Mutating a nanobody against an aminoglycoside N(3)-acetyltransferase

The target was an aminoglycoside N(3)-acetyltransferase from Halanaerobiales.

Target sequence: MKEEKLIKQSKEPITKKSLIKDLKQLNLEGEVVIVHSALSKLGWVCGGAVALIEALQEVITKEGTLIMPAHSGDYSEPKYWENPPVPESWYQIIREEMPAYRPEITPTRGLGVTPEIFRKFPDVIRSDHPCLSFSAWGKEAKAITADHKLDYALGDNSPLAKIYERKGKALLIGVGHDSNTSLHLAEYRADHDLRIKIFGSPIIKNGKKIWAKYQDIEFNDDLFSAIGSEYESKYQYSTARTGLTEAKLFDQKEMVDFAVSWLEKRKQ

Starting nanobody: EVQLVESGGGLVQAGESLRLSCAASGSIGPIIRAGWYRQPPGKQREGVAAISGDHYKKYAESVKGRFAISKANAKNTVYLQMNSLRPEDTAVYYCKVLVLGRDYWGQGTQVTVSS

A model of the two together, with the target as the first chain:
Amino acid sequence: MKEEKLIKQSKEPITKKSLIKDLKQLNLEGEVVIVHSALSKLGWVCGGAVALIEALQEVITKEGTLIMPAHSGDYSEPKYWENPPVPESWYQIIREEMPAYRPEITPTRGLGVTPEIFRKFPDVIRSDHPCLSFSAWGKEAKAITADHKLDYALGDNSPLAKIYERKGKALLIGVGHDSNTSLHLAEYRADHDLRIKIFGSPIIKNGKKIWAKYQDIEFNDDLFSAIGSEYESKYQYSTARTGLTEAKLFDQKEMVDFAVSWLEKRKQ
Amino acid sequence: EVQLVESGGGLVQAGESLRLSCAASGSIGPIIRAGWYRQPPGKQREGVAAISGDHYKKYAESVKGRFAISKANAKNTVYLQMNSLRPEDTAVYYCKVLVLGRDYWGQGTQVTVSS
Repeated sequence: MKEEKLIKQSKEPITKKSLIKDLKQLNLEGEVVIVHSALSKLGWVCGGAVALIEALQEVITKEGTLIMPAHSGDYSEPKYWENPPVPESWYQIIREEMPAYRPEITPTRGLGVTPEIFRKFPDVIRSDHPCLSFSAWGKEAKAITADHKLDYALGDNSPLAKIYERKGKALLIGVGHDSNTSLHLAEYRADHDLRIKIFGSPIIKNGKKIWAKYQDIEFNDDLFSAIGSEYESKYQYSTARTGLTEAKLFDQKEMVDFAVSWLEKRKQ
Repeated sequence: EVQLVESGGGLVQAGESLRLSCAASGSIGPIIRAGWYRQPPGKQREGVAAISGDHYKKYAESVKGRFAISKANAKNTVYLQMNSLRPEDTAVYYCKVLVLGRDYWGQGTQVTVSS
């Protein structure tokens, strides 16, 4: 949305102070929270993504933990790329020449501006998965991002599972469940048909860049909006008006467990 | 190909315990998830317990608190510890393991609990 249009639609700027006031209604102090947001939906935010991140940090506090996905989808196997695809004759060149993932410099892709800025914030730790990393700040940040294995990147050994084990929350600010990364954990757990594929990414191993191959499932996030809609019809969850949009706070464990059951019933 | 061998079944008295094992053979890579299912006499097969990764475990309500699922990754083996057995637990027990994008079933092991 054009900045001029946001200004004309706004009675006053959205600020760090106003975001703190809005978000305090959700009782996030000390919680482990994975956040998905659309900054443009908040309105005109004085200080942009920095103001939102600082507001989240203040309401969660250092005794809690703030997590965002930090995915780099272009650090992946080129034969699977569709938006856009590349010529097959380029695949080997890409595998050989793509720079290795490095948590401090590798950009995020397709997640909007907030996760990209968050990974650069002081005291933010980023996990080691080249394609599907997470960034975290706060008390459990190191534990949640540790040992992010190549295989089954969003499964039972991932940051998503570590949030689940800590009875963490999923916070959606101006976005729907199609952005709700926690639901991928249910895909691994549900007794339903899965396809396992060989993926690849550039990593540093023993001081050298290599093309690492690993196993993972074929994700199907097309179902997430339907899962989320049915979950919201059956379960209570906290909401707060946040700027010009709504924030929805979900119990991640409850939501993931519902999604497992939903996926299993759909198979039958 | 992948073969699953269940063992540990048998005849026991109510209140006793059994431990079922399901060993996977072949070059299968990591087990994504596994489960135990049972078919009581004259009834449809039903889920009993499931494990995903090392820590996520789910149980049927009828066995919750009495049965425990686990796995030993180094041995490619899944276990079902069955405590406080009841005559209603009498069934053929099957393991199911997801590897390489396919579900594999064991041949089944009989558990009979006498009163």

Every structure and outcome here reflects a computer prediction of the interface, and none was measured in a lab.

Step 1, p.Lys58Ser in CDR2 (numbered sequentially along the chain), was predicted to be very harmful. The nanobody's Lys58 had formed a salt bridge with Glu264 on a target helix. Serine is uncharged and much shorter, which may explain why the variant could not be placed reliably on the target. The starting design remained the running best.

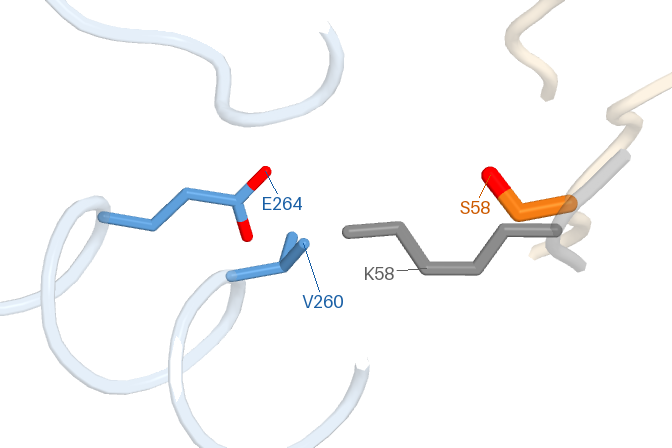
Position 58 in p.Lys58Ser near target Val260 and Glu264, with the old side chain gray, the new one orange and target residues blue. Each close-up shows one of several predicted models, with close polar atoms joined by dashes; the discussion ignores those that don't recur across predictions.

Step 2 combined p.Pro30Trp + p.Arg33Pro + p.Ser52Lys, and the prediction was strongly harmful. In CDR1, Pro30 had rested against target Tyr152, while Arg33 had hydrogen-bonded to the backbone of target Ala190 and His192 and paired with Asp191. In CDR2, Ser52 had hydrogen-bonded to target Asp156 and touched Arg189. No dependable binding mode remained, and no single mutation could be blamed.

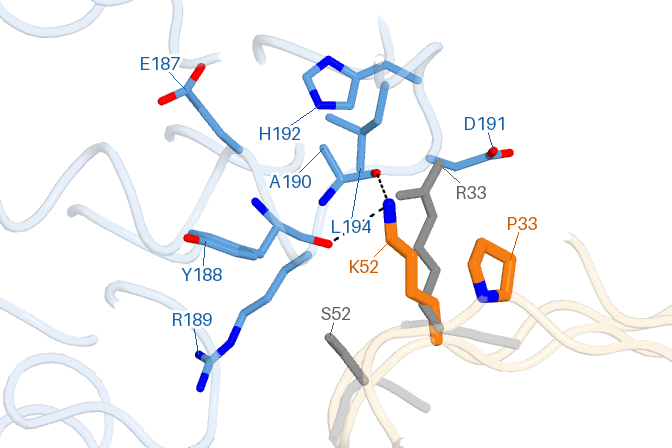
Mutations p.Ser52Lys and p.Arg33Pro with the target stretch from Glu187 to His192.

Step 3, p.Ile32Asn + p.Ser52Thr + p.Leu98Phe, was also predicted to be very harmful. Ile32 in CDR1 had lain against target Tyr152 and Ile196, a largely nonpolar surface that probably suits asparagine poorly. With Ser52 and CDR3's Leu98 changed too, the cause was unclear, and the variant's placement was uncertain.

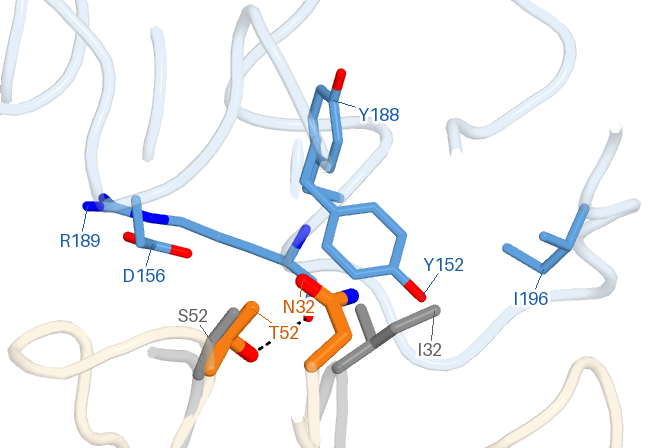
Mutations p.Ser52Thr and p.Ile32Asn near target Tyr152, Asp156, Arg189 and Ile196.

Step 4 tried p.Leu98Phe alone, which was predicted to be helpful. Leucine had only grazed target Leu194, whereas phenylalanine settled against both Leu194 and Ile196. The broader ring probably covered this hydrophobic patch better. This became the running best.

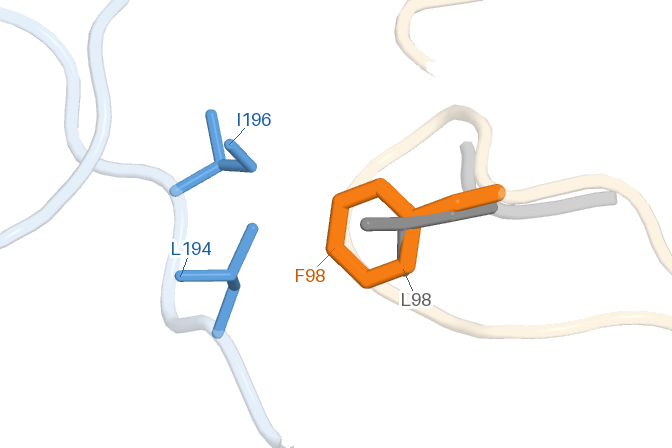
Mutation p.Leu98Phe beside target Leu194 and Ile196.

In step 5, p.Ile32Pro + p.Tyr56Thr + p.Lys96His was predicted to do serious harm. The original residues had supplied contact with target Tyr152, contact with Arg189 and a salt bridge to Asp191, respectively. Histidine is mostly neutral and threonine lacks tyrosine's reach, but no trustworthy complex emerged to separate their effects from the proline's.

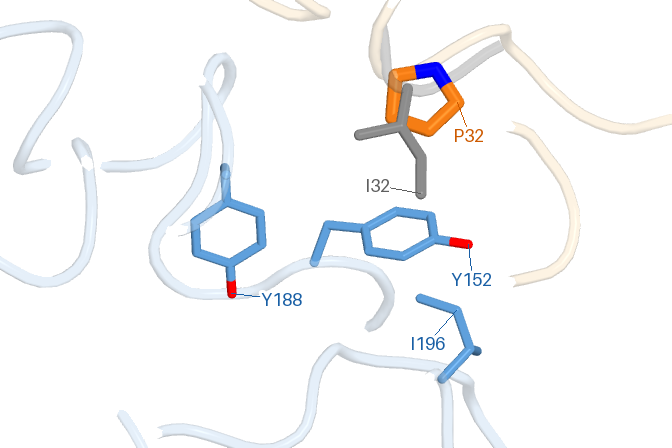
Mutation p.Ile32Pro, overlaid on the earlier design's pose, near target Tyr152, Tyr188 and Ile196.

Step 6, p.His55Thr + p.Tyr56Trp + p.Gly101Asp, came out as helpful in the prediction. Tyr56 in CDR2 had leaned on target Arg189. Tryptophan kept that contact, reached Tyr164 and Val260, and hydrogen-bonded to Tyr164. Thr55 only brushed target Glu165, which histidine had met more fully, and Asp101 in CDR3 sat against target Ile196, which glycine had hardly reached. This step could not apportion the credit, and all three entered the running best.

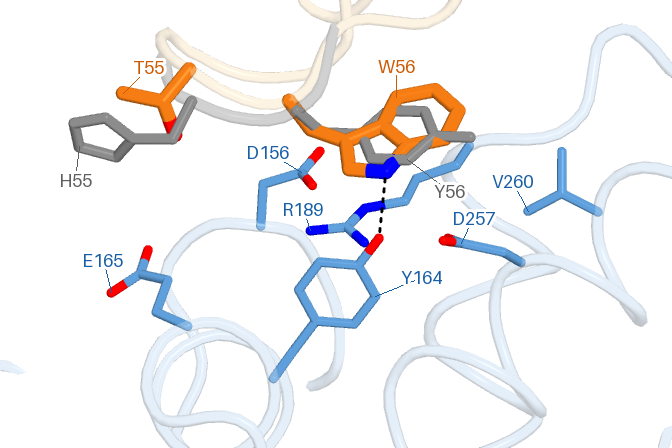
Mutations p.Tyr56Trp and p.His55Thr with target Tyr164, Glu165, Arg189 and Val260.

For step 7, p.Gly53Tyr, the predicted effect was very harmful. The backbone of Gly53 in CDR2 had hydrogen-bonded to target Asp156, and with tyrosine no reliable arrangement was found. Such a close approach may leave no room for a ring, or may need a backbone shape that favors glycine.

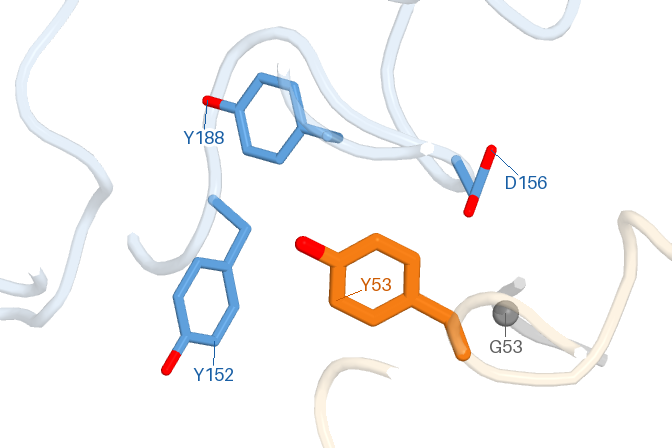
Mutation p.Gly53Tyr near target Tyr152, Asp156 and Tyr188.

Step 8, p.Ser52Thr on its own, was predicted to be highly harmful. Threonine still touched target Asp156 and Arg189 but lost serine's hydrogen bond to Asp156, perhaps because its extra methyl group turned the hydroxyl away. A new hydrogen bond from the nanobody's Asp101 to the backbone of target Ile196 did not compensate.

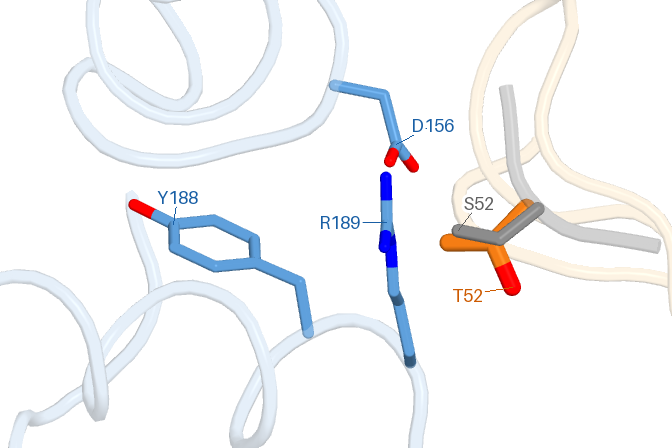
Mutation p.Ser52Thr among target Asp156, Tyr188 and Arg189.

Step 9 made p.Leu100Gly in CDR3, a change predicted to be helpful. Leucine had made no consistent contact, and glycine came only marginally near target Tyr152 and Ile196, so the contacts do not explain the gain. Glycine may have let the loop turn more easily. It joined the running best.

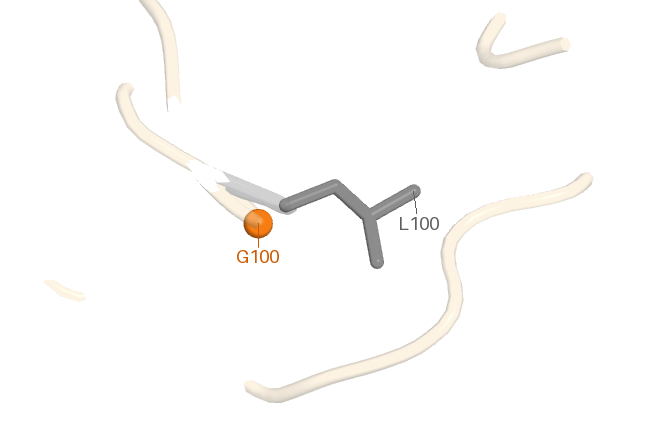
Mutation p.Leu100Gly, with no target residue close enough to be drawn.

Step 10, p.Ile32Ala + p.Gly53Arg + p.Phe98Trp, was predicted to be severely harmful. It shortened the side chain touching target Tyr152, replaced the glycine bonded to Asp156 and enlarged the ring on Leu194 and Ile196. The variant had no clear position on the target. Losing Gly53 might have been enough, given step 7, but it was not isolated here.

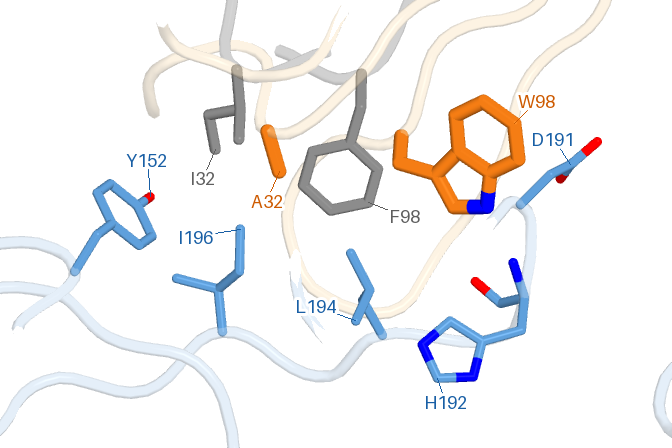
Mutations p.Phe98Trp and p.Ile32Ala near target Tyr152, Leu194 and Ile196.

Step 11 was the reversion p.Trp56Tyr, and it was predicted to be very harmful. In the running best, Trp56 had hydrogen-bonded to target Tyr164 and Asp257. Tyrosine still lay against Tyr164 and Arg189 but lost those bonds and the contact with Val260, and a new bond from the nanobody's Thr55 to target Glu165 did not make up for it. This suggests that the larger indole ring contributed to the gain in step 6.

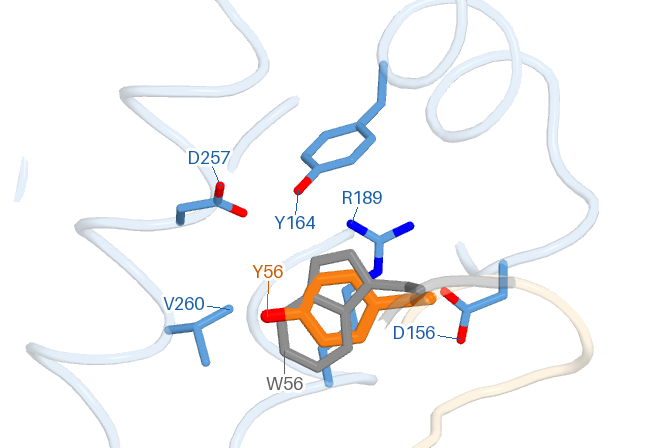
Mutation p.Trp56Tyr with target Tyr164, Arg189, Asp257 and Val260.

A large harmful effect was predicted for step 12, p.Ile32Leu + p.Ser52Tyr + p.Phe98Leu. Leu32 kept the contact with target Tyr152. Tyr52 spread over target Gly155, Asp156, Tyr188 and Arg189, but neither it nor neighboring Gly53 hydrogen-bonded to Asp156, and Leu98 scarcely reached target Leu194. The bulkier residue at 52 may have pushed CDR2 away, although the loss of Phe98 probably mattered too.

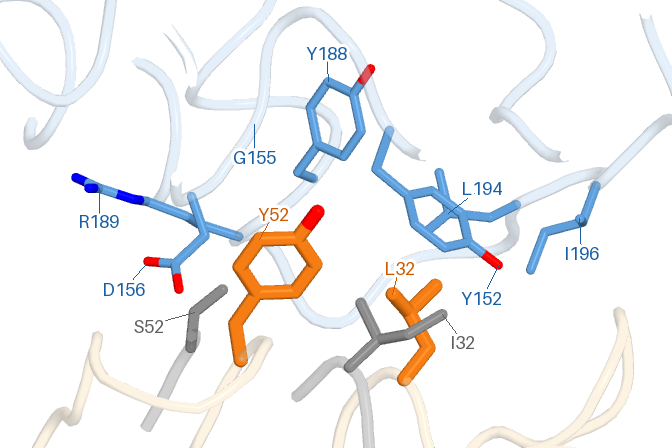
Mutations p.Ser52Tyr and p.Ile32Leu near target Tyr152, Asp156, Tyr188 and Arg189.

Step 13, p.Arg33Asn, was predicted to be very harmful. Arginine had bonded to the backbone of target Ala190 and His192 and rested on Leu194. The shorter asparagine bonded to the backbone of Tyr188 instead. Elsewhere, the nanobody's Trp56 lost target Val260, and its Lys96 sat less snugly on target Asp191 and came near the like-charged Lys267. Arginine's reach seemed to help seat the wider interface.

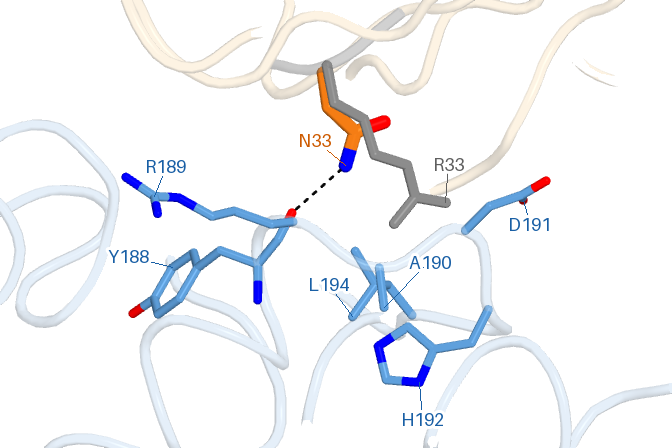
Mutation p.Arg33Asn beside target Tyr188, Ala190, His192 and Leu194.

With p.Thr55Gly in step 14, the prediction was strongly harmful. The loss of threonine's faint contact with target Glu165 hardly explains that. However, the nanobody's Ser52 also lost target Arg189, and its Asp54 made a backbone hydrogen bond to target Asp156 while bringing their negative charges close. A more flexible CDR2 may have rearranged unfavorably.

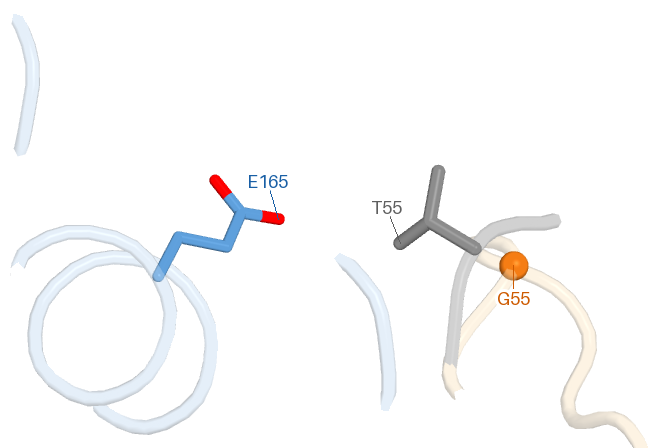
Mutation p.Thr55Gly near target Glu165.

Step 15, p.Phe98Tyr, was predicted to do substantial harm. Tyrosine kept the contacts with target Leu194 and Ile196 and added a hydrogen bond to the Leu194 backbone. Among the nanobody's other residues, Asp101 lost Ile196 while Ile32 gained it. These contacts do not account well for the result, though partly burying a hydroxyl may have been costly.

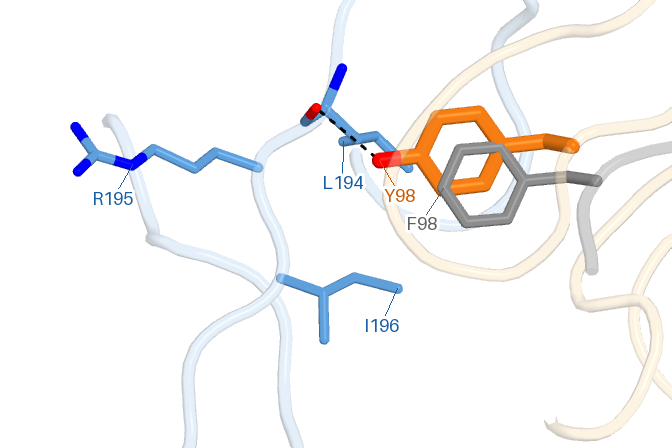
Mutation p.Phe98Tyr with target Leu194, Arg195 and Ile196.

In step 16, p.Ser52Lys alone was predicted to be very harmful, and the variant could not be positioned with any certainty. Lysine might seem a good partner for target Asp156, but it is far longer than serine and would bring a positive charge beside target Arg189. As with threonine and tyrosine, the site appeared to resist anything larger than serine.

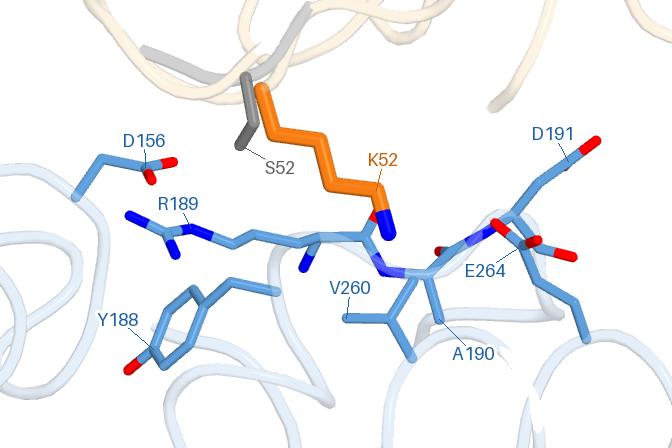
Mutation p.Ser52Lys, overlaid on the earlier design's pose, near target Asp156, Tyr188 and Arg189.

Step 17, p.Arg33Gly, was predicted to be severely harmful. It removed the side chain that had bonded to the backbone of target Ala190 and His192 and touched Leu194, and no credible complex resulted. Together with the asparagine variant, this pointed to arginine as an anchor.

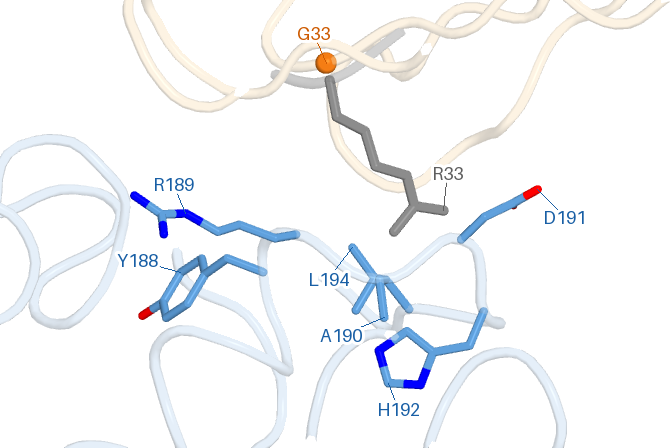
Mutation p.Arg33Gly, overlaid on the earlier design's pose, beside target Ala190, His192 and Leu194.

The overall best was the design from step 9, carrying p.His55Thr + p.Tyr56Trp + p.Leu98Phe + p.Leu100Gly + p.Gly101Asp. It was predicted to be far better than the start, with a confidently modelled interface.

Final nanobody: EVQLVESGGGLVQAGESLRLSCAASGSIGPIIRAGWYRQPPGKQREGVAAISGDTWKKYAESVKGRFAISKANAKNTVYLQMNSLRPEDTAVYYCKVFVGDRDYWGQGTQVTVSS

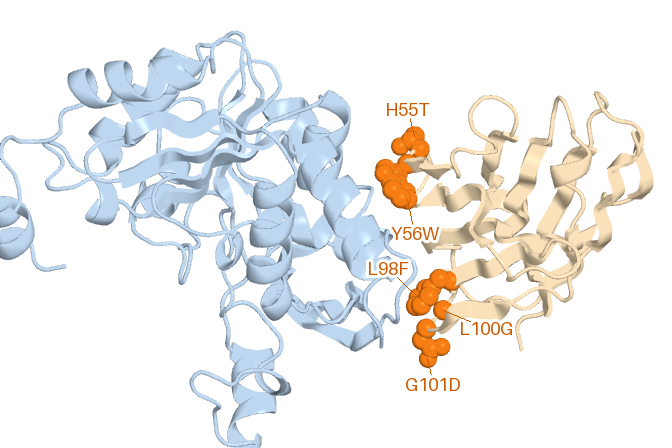
The whole final complex, with the target pale blue, the nanobody pale orange and the side chains that differ from the start as orange spheres.

For this target, the predictions favored a polar grip on the loop around Asp191. The nanobody's Arg33 reached the loop's backbone, while Lys96 and the framework residue Tyr37 engaged Asp191 itself, although Tyr37 was never varied and Lys96 never alone. They also favored small residues facing target Asp156, namely Ser52 and Gly53, and a positive Lys58 opposite target Glu264.

Large rings were favored in two places: tryptophan at 56 among target Tyr164, Arg189, Asp257 and Val260, and phenylalanine at 98 on target Leu194 and Ile196. Ile32 supplied a nonpolar contact with target Tyr152, and Asp101 touched Ile196, but neither was tested separately. Glycine was preferred to leucine at 100, for no evident contact reason.

The predictions argued against shortening Arg33 or Lys58, enlarging Ser52 or Gly53, glycine at 55, and tyrosine at 56 or 98. Even one added methyl or hydroxyl group could be costly, and a new hydrogen bond did not by itself signal a better design.